Replacements in an antibody Fv modelled against a RelE/ParE family toxin

The target was a type II toxin-antitoxin system RelE/ParE family toxin from Comamonadaceae.

Target sequence: MPCHVTWRPHALEQLAELVERIAAHDFAAARRLHDDLWQAPDPLTKDPMVVHKPSPFVEGQREIVVRPAYIVLYELDEVTKTATVTAVYHARQQRP

Starting Fv, numbered sequentially along each chain: VH: DVQLQESGPGLVKPSQSLSLTCSVTGYSITRGKVWSWIRQFPGNKLEWMGYIDYDGDTAFNPSLKSRFSITRDTSKNQFFLKLNSVTTEDTATYYCTRGFKYLGYLSFWGQGTSVTVSS VL: DIQLTQTTSSLSASLGDRVTISCRASQDNDTFTNWYQQKPDGTVKLLIYYEYIPWSGVPSRFTASGSGRDYSLAISNLEQEDIATYFCQQLNNGVTTFGGGTKLEIK

All structures and binding effects described here were computed, and none was measured.

Mutant 1. Light Ile53Phe, in CDR-L2, gave stronger predicted binding than the starting design. Ile53 had packed against target His34 and Trp38, and Phe53 also reached target Arg31, probably because a broad ring suited these flat side chains. Light Tyr49 gained a hydrogen bond to target His34, while light Asp30 lost its salt bridge to target Arg31. This mutant became the template, the best design so far and the basis for the next comparison.

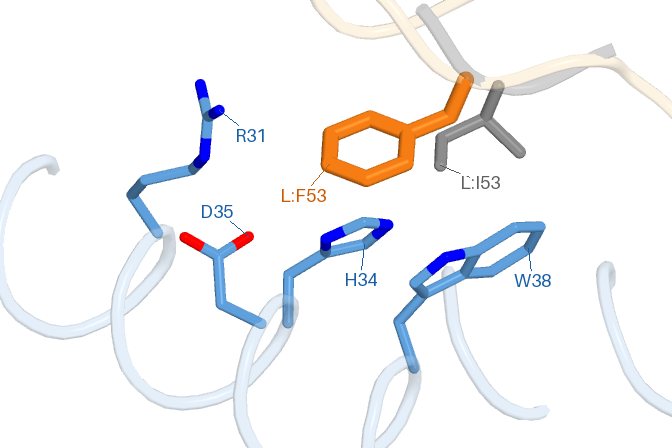
Light Ile53Phe beside target Arg31, His34, Asp35 and Trp38, with the old side chain gray, the new one orange and target residues blue. Dashes in these pictures mark polar contacts in a single prediction; some don't hold up in repeat predictions, and the text doesn't count them.

Mutant 2. Light Phe32His + light Tyr50His was predicted to be beneficial. In CDR-L1, His32 lay against target Phe27 as Phe32 had. In CDR-L2, Tyr50 had packed against target Val19, Arg31 and His34, whereas the smaller His50 only grazed Phe27 and Arg31. These reduced contacts did not explain the gain. Both replacements entered the template.

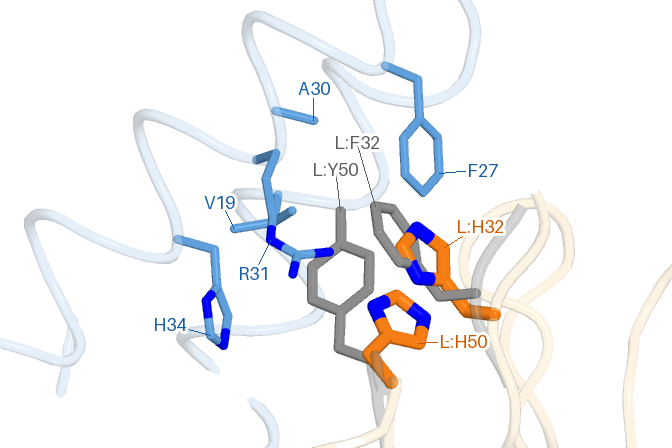
Light Phe32His + light Tyr50His near target Val19, Phe27, Arg31 and His34.

Mutant 3. Heavy Arg98Tyr + light His32Arg produced a predicted gain. In CDR-H3, a salt bridge to target Glu13 gave way to a hydrogen bond and packing, and light Trp55 also met Glu13. Light Arg32 stayed against target Phe27, despite the like charge of target Arg31 nearby. Closer packing around Glu13 may have helped, but neither replacement was tested alone. Both were carried forward.

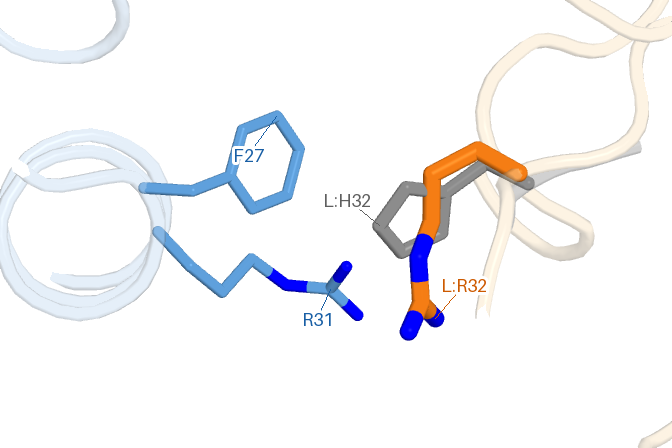
Light His32Arg beside target Phe27 and Arg31.

Mutant 4. With heavy Tyr102Trp + light Tyr49Ile, predicted binding was much weaker. In CDR-H3, Trp102 preserved the backbone hydrogen bond to target Glu20 and the packing against Glu20, Ala23 and Ala24. The framework residue Tyr49 had packed against and hydrogen-bonded to target His34, which the shorter, nonpolar Ile49 scarcely reached. This may have contributed, although heavy Tyr98 and light Ser56 also lost hydrogen bonds. The template was kept.

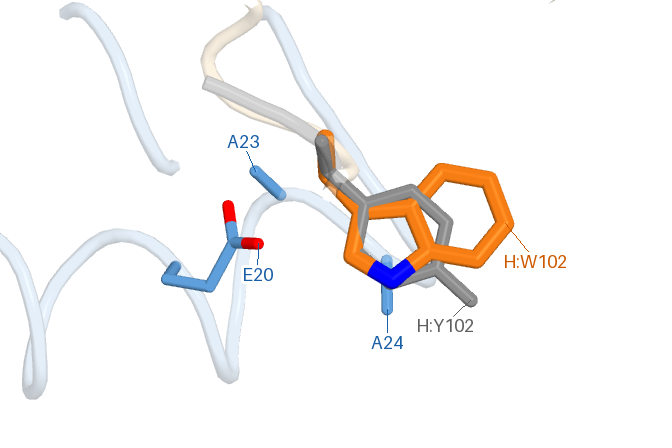
Heavy Tyr102Trp beside target Glu20, Ala23 and Ala24.

Mutant 5. Heavy Tyr102Arg + light Ser56Met led to a large predicted loss and was discarded. Arg102 made the same contacts as the tyrosine. In CDR-L2, Met56 still packed against target Pro9 but, lacking a hydroxyl, lost the serine's hydrogen bond to the backbone of target Trp7. Heavy Lys33 and Tyr98 also disengaged from target Glu17 and Glu13, respectively.

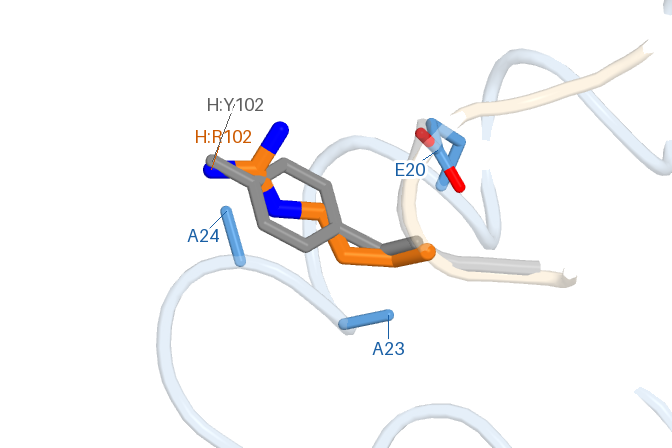
Heavy Tyr102Arg beside target Glu20, Ala23 and Ala24.

Mutant 6. Heavy Leu103Val + light Phe53Glu was predicted to be strongly deleterious. In CDR-H3, the shorter Val103 retained target Val19 and Glu20 but no longer reached Ala16. Glu53 gave up packing against target Arg31 and Trp38 and placed a negative charge near target Asp35. Lost packing and repulsion were both plausible causes, and the template stood.

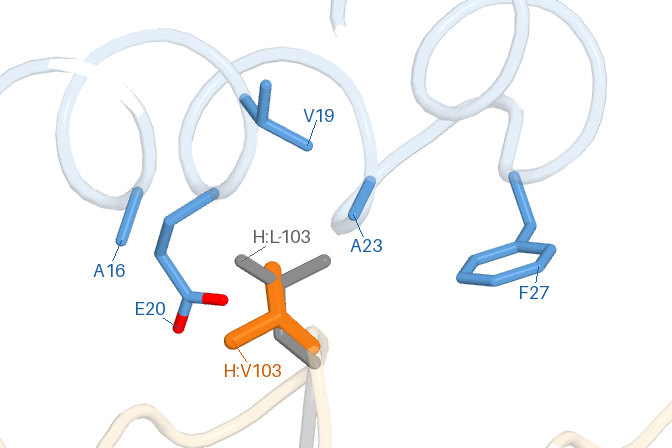
Heavy Leu103Val near target Ala16, Val19 and Glu20.

Mutant 7. Heavy Arg31Tyr + heavy Tyr98Phe was predicted to be about neutral and was not adopted. In CDR-H1, the salt bridge to target Glu17 gave way to marginal contact with Glu17 and Arg21. Phe98, without the hydroxyl, only brushed target Glu13. Neither original polar contact therefore appeared essential.

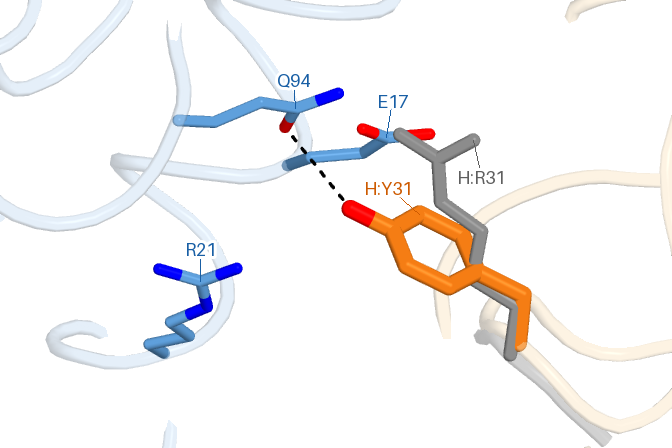
Heavy Arg31Tyr near target Glu17, Arg21 and Gln94.

Mutant 8. For heavy Leu103Gly + light Ser56Glu, predicted binding fell sharply. The complex could not be modelled reliably, so the new contacts were unknown. Glycine removed the side chain that had rested on target Ala16, Val19 and Glu20, and glutamate could not ordinarily donate the serine's hydrogen bond to target Trp7. The template was unchanged.

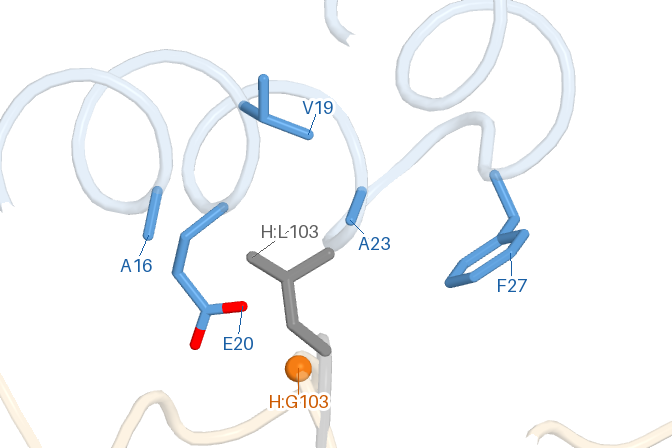
Heavy Leu103Gly, laid onto the template's pose, near target Ala16, Val19 and Glu20.

Mutant 9. Heavy Lys33Tyr + heavy Tyr102Arg gave much weaker predicted binding and was set aside. In CDR-H1, Lys33 had formed salt bridges with target Glu13 and Glu17, whereas Tyr33 hydrogen-bonded to and packed against Glu13 alone. Arg102 added a salt bridge to target Glu20, and light Arg32 left target Phe27. The new ion pair apparently could not offset the other changes.

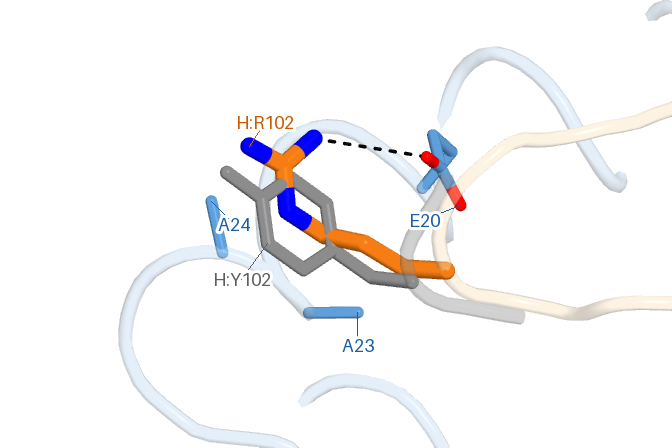
Heavy Tyr102Arg near target Glu20, Ala23 and Ala24.

Mutant 10. Light Ser56Thr was predicted to be deleterious and was not retained. Threonine preserved both the hydrogen bond to the target Trp7 backbone and the packing against Pro9, while heavy Tyr98 lost its packing against target Glu13. The local contacts did not explain the result, though the added methyl group may have been hard to accommodate.

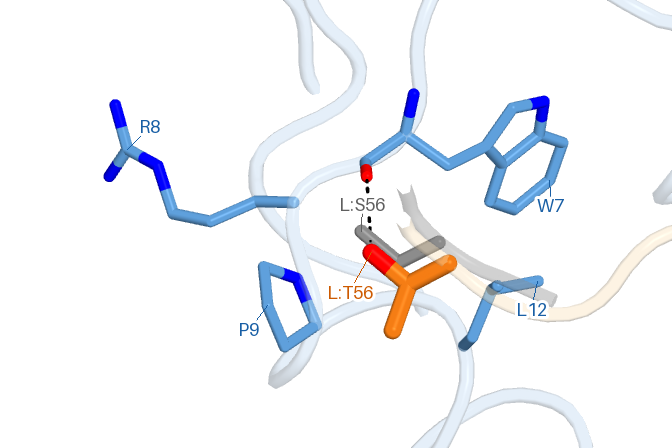
Light Ser56Thr beside target Trp7, Arg8, Pro9 and Leu12.

Mutant 11. Heavy Leu103Ile + light Tyr49Met weakened predicted binding. Ile103 kept its backbone hydrogen bond to target Glu20 but packed only against Ala16 and Val19. Met49 touched target Leu12 and His34 without the tyrosine's hydrogen bond. Among other shifts, light Arg32 traded target Phe27 for a salt bridge with Asp35. Hydrophobic character alone seemed insufficient at one or both positions, and the template remained.

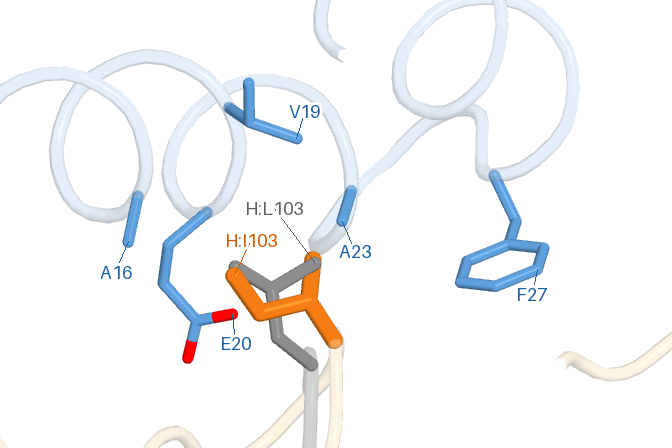
Heavy Leu103Ile near target Ala16, Val19 and Glu20.

Mutant 12. Heavy Tyr102Glu + heavy Leu103Tyr resulted in a predicted loss and was dropped. Glu102 kept the tyrosine's contacts but brought an acid to an already acidic helix. Tyr103 retained target Val19 and reached Phe27 and His34, giving up packing against Ala16 and Glu20. Both backbone hydrogen bonds to Glu20 survived, suggesting that side-chain charge or fit was responsible.

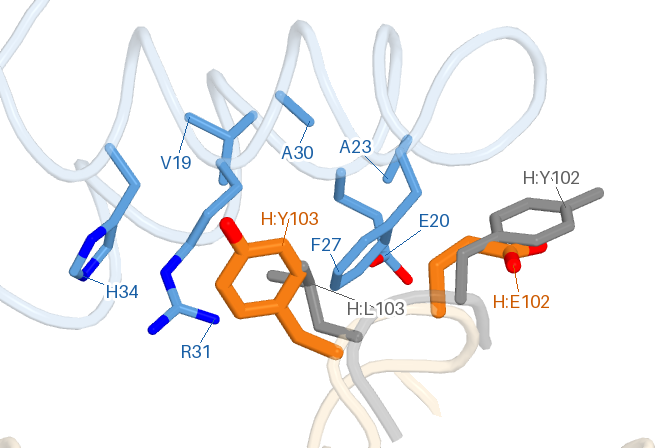
Heavy Tyr102Glu + heavy Leu103Tyr near target Val19, Glu20, Ala23, Phe27 and His34.

Mutant 13. With light Ser56Ile, predicted binding was weaker, and the template was retained. Ile56 packed against target Leu12 as well as Pro9 but lost the hydrogen bond to Trp7. Heavy Tyr27 and Tyr98 also lost hydrogen bonds to target Glu17 and Glu13. Together with mutant 10, this suggested that the site favored serine's small size, since a hydroxyl alone had not sufficed.

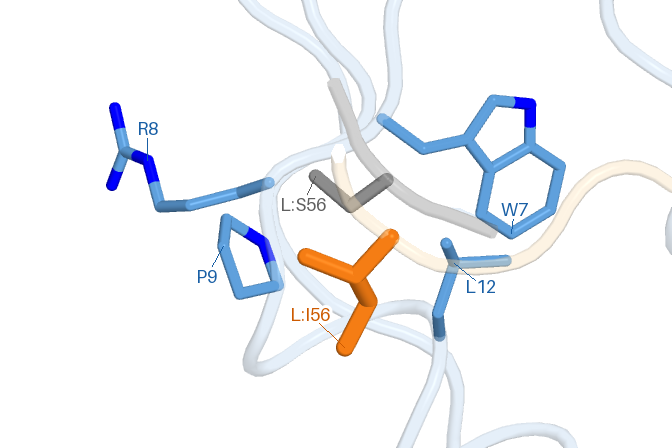
Light Ser56Ile beside target Trp7, Arg8, Pro9 and Leu12.

Mutant 14. Heavy Tyr102Pro + heavy Ser107Gly, both in CDR-H3, was predicted to be highly deleterious and was not kept. No dependable model of the complex emerged. Proline lacks the amide hydrogen that probably bonded to target Glu20, and glycine removed the hydroxyl of a serine that had bonded to target Glu13. Either could also have reshaped the loop.

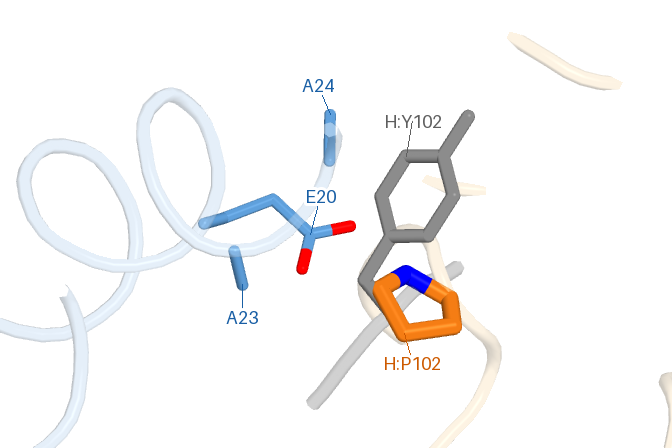
Heavy Tyr102Pro, laid onto the template's pose, near target Glu20, Ala23 and Ala24.

Mutant 15. Heavy Phe100His + light Arg32Phe brought a large predicted loss. In CDR-H3, Phe100 had lain across target Ala16, Glu17 and Glu20, whereas the smaller, more polar His100 made only glancing contacts. Light Phe32 packed against target Phe27 and Arg31 and removed the like-charge pairing. Reduced packing at heavy 100 thus seemed the likelier cause, though it was not isolated. The template stayed in place.

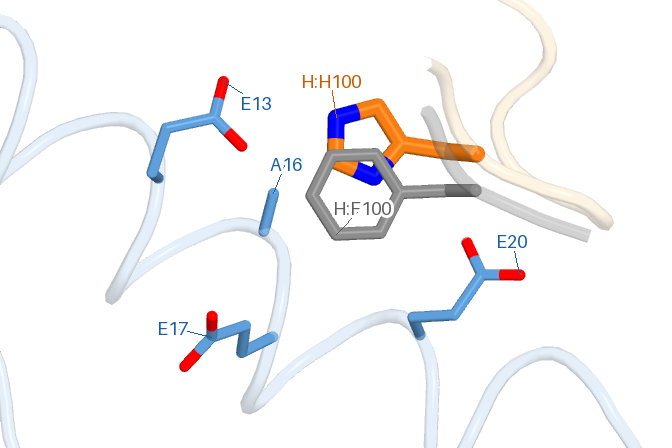
Heavy Phe100His near target Glu13, Ala16, Glu17 and Glu20.

Mutant 16. Heavy Tyr27Asp + heavy Lys33Ile, both in CDR-H1, lowered predicted affinity and was discarded. Asp27 exchanged a hydrogen bond to target Glu17 for a like charge beside it. Ile33 lost both of the lysine's salt bridges and made no consistent contact. Each change plausibly made the loop a poorer match for this acidic patch.

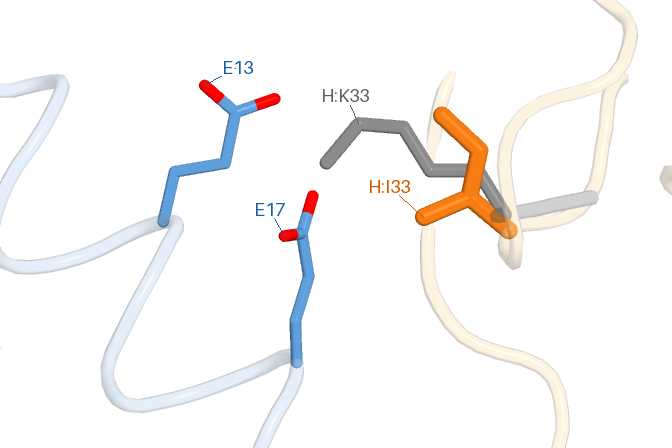
Heavy Lys33Ile near target Glu13 and Glu17.

Mutant 17. Light His50Tyr + light Phe53Ile, which restored two starting residues, made predicted binding much weaker. Tyr50 packed more extensively than histidine, against target Phe27, Arg31 and His34, but Ile53 retained only Trp38. Heavy Tyr98 also lost its contacts with target Glu13. The result agreed with mutants 1 and 2, and the template was kept.

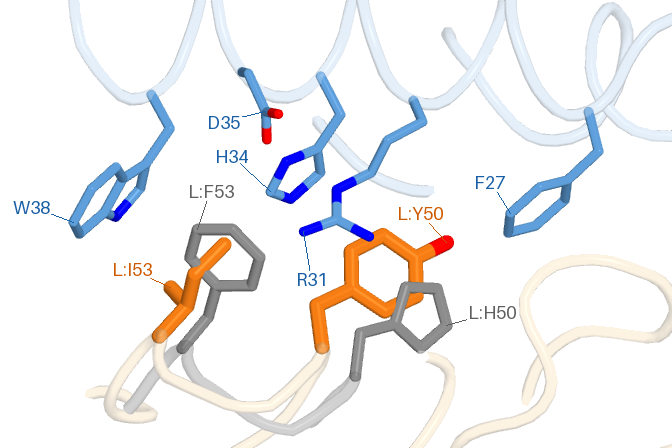
Light His50Tyr + light Phe53Ile near target Phe27, Arg31, His34, Asp35 and Trp38.

The best design overall was mutant 3, which differed from the start by heavy Arg98Tyr + light Phe32Arg + light Tyr50His + light Ile53Phe. Its interface was modelled with confidence, and its predicted binding was much stronger than that of the starting Fv.

Final sequence: VH: DVQLQESGPGLVKPSQSLSLTCSVTGYSITRGKVWSWIRQFPGNKLEWMGYIDYDGDTAFNPSLKSRFSITRDTSKNQFFLKLNSVTTEDTATYYCTYGFKYLGYLSFWGQGTSVTVSS VL: DIQLTQTTSSLSASLGDRVTISCRASQDNDTRTNWYQQKPDGTVKLLIYHEYFPWSGVPSRFTASGSGRDYSLAISNLEQEDIATYFCQQLNNGVTTFGGGTKLEIK

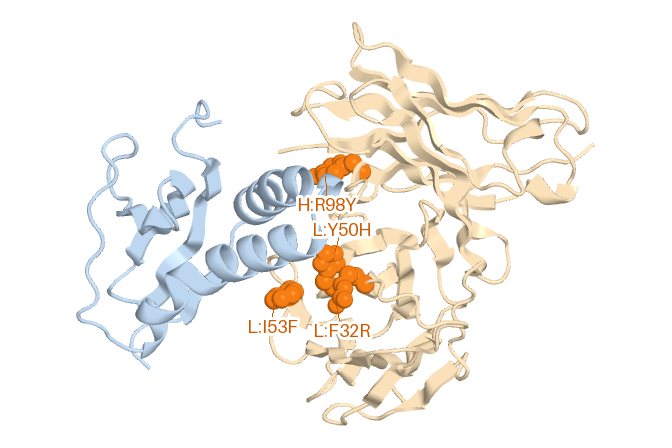
The final complex, with the target pale blue, the binder pale orange and side chains that differ from the start shown as orange spheres.

Along the target helix bearing Glu13, Glu17 and Glu20, the predictions favored a positive charge at heavy 33, a hydrogen-bond donor at heavy 27 and an aromatic ring at heavy 98. They also favored Phe100, Tyr102 and Leu103 of the heavy chain against the alanine-rich surface, with the backbone of heavy 101 to 103 bonded to target Glu20. Because the heavy chain was changed only in pairs of replacements, these preferences were tentative.

In the light chain, the clearest predicted preferences were phenylalanine at 53, against target Arg31, His34 and Trp38, and a small serine at 56, beside target Trp7 and Pro9. The favored combination also included light Tyr49 bonded to target His34, light Arg32 against target Phe27 and histidine at light 50. The predictions argued against acids near the target's carboxylates, glycine or proline in the contacting stretch of CDR-H3, less extensive packing at heavy 100 and 103, and added bulk at light 56.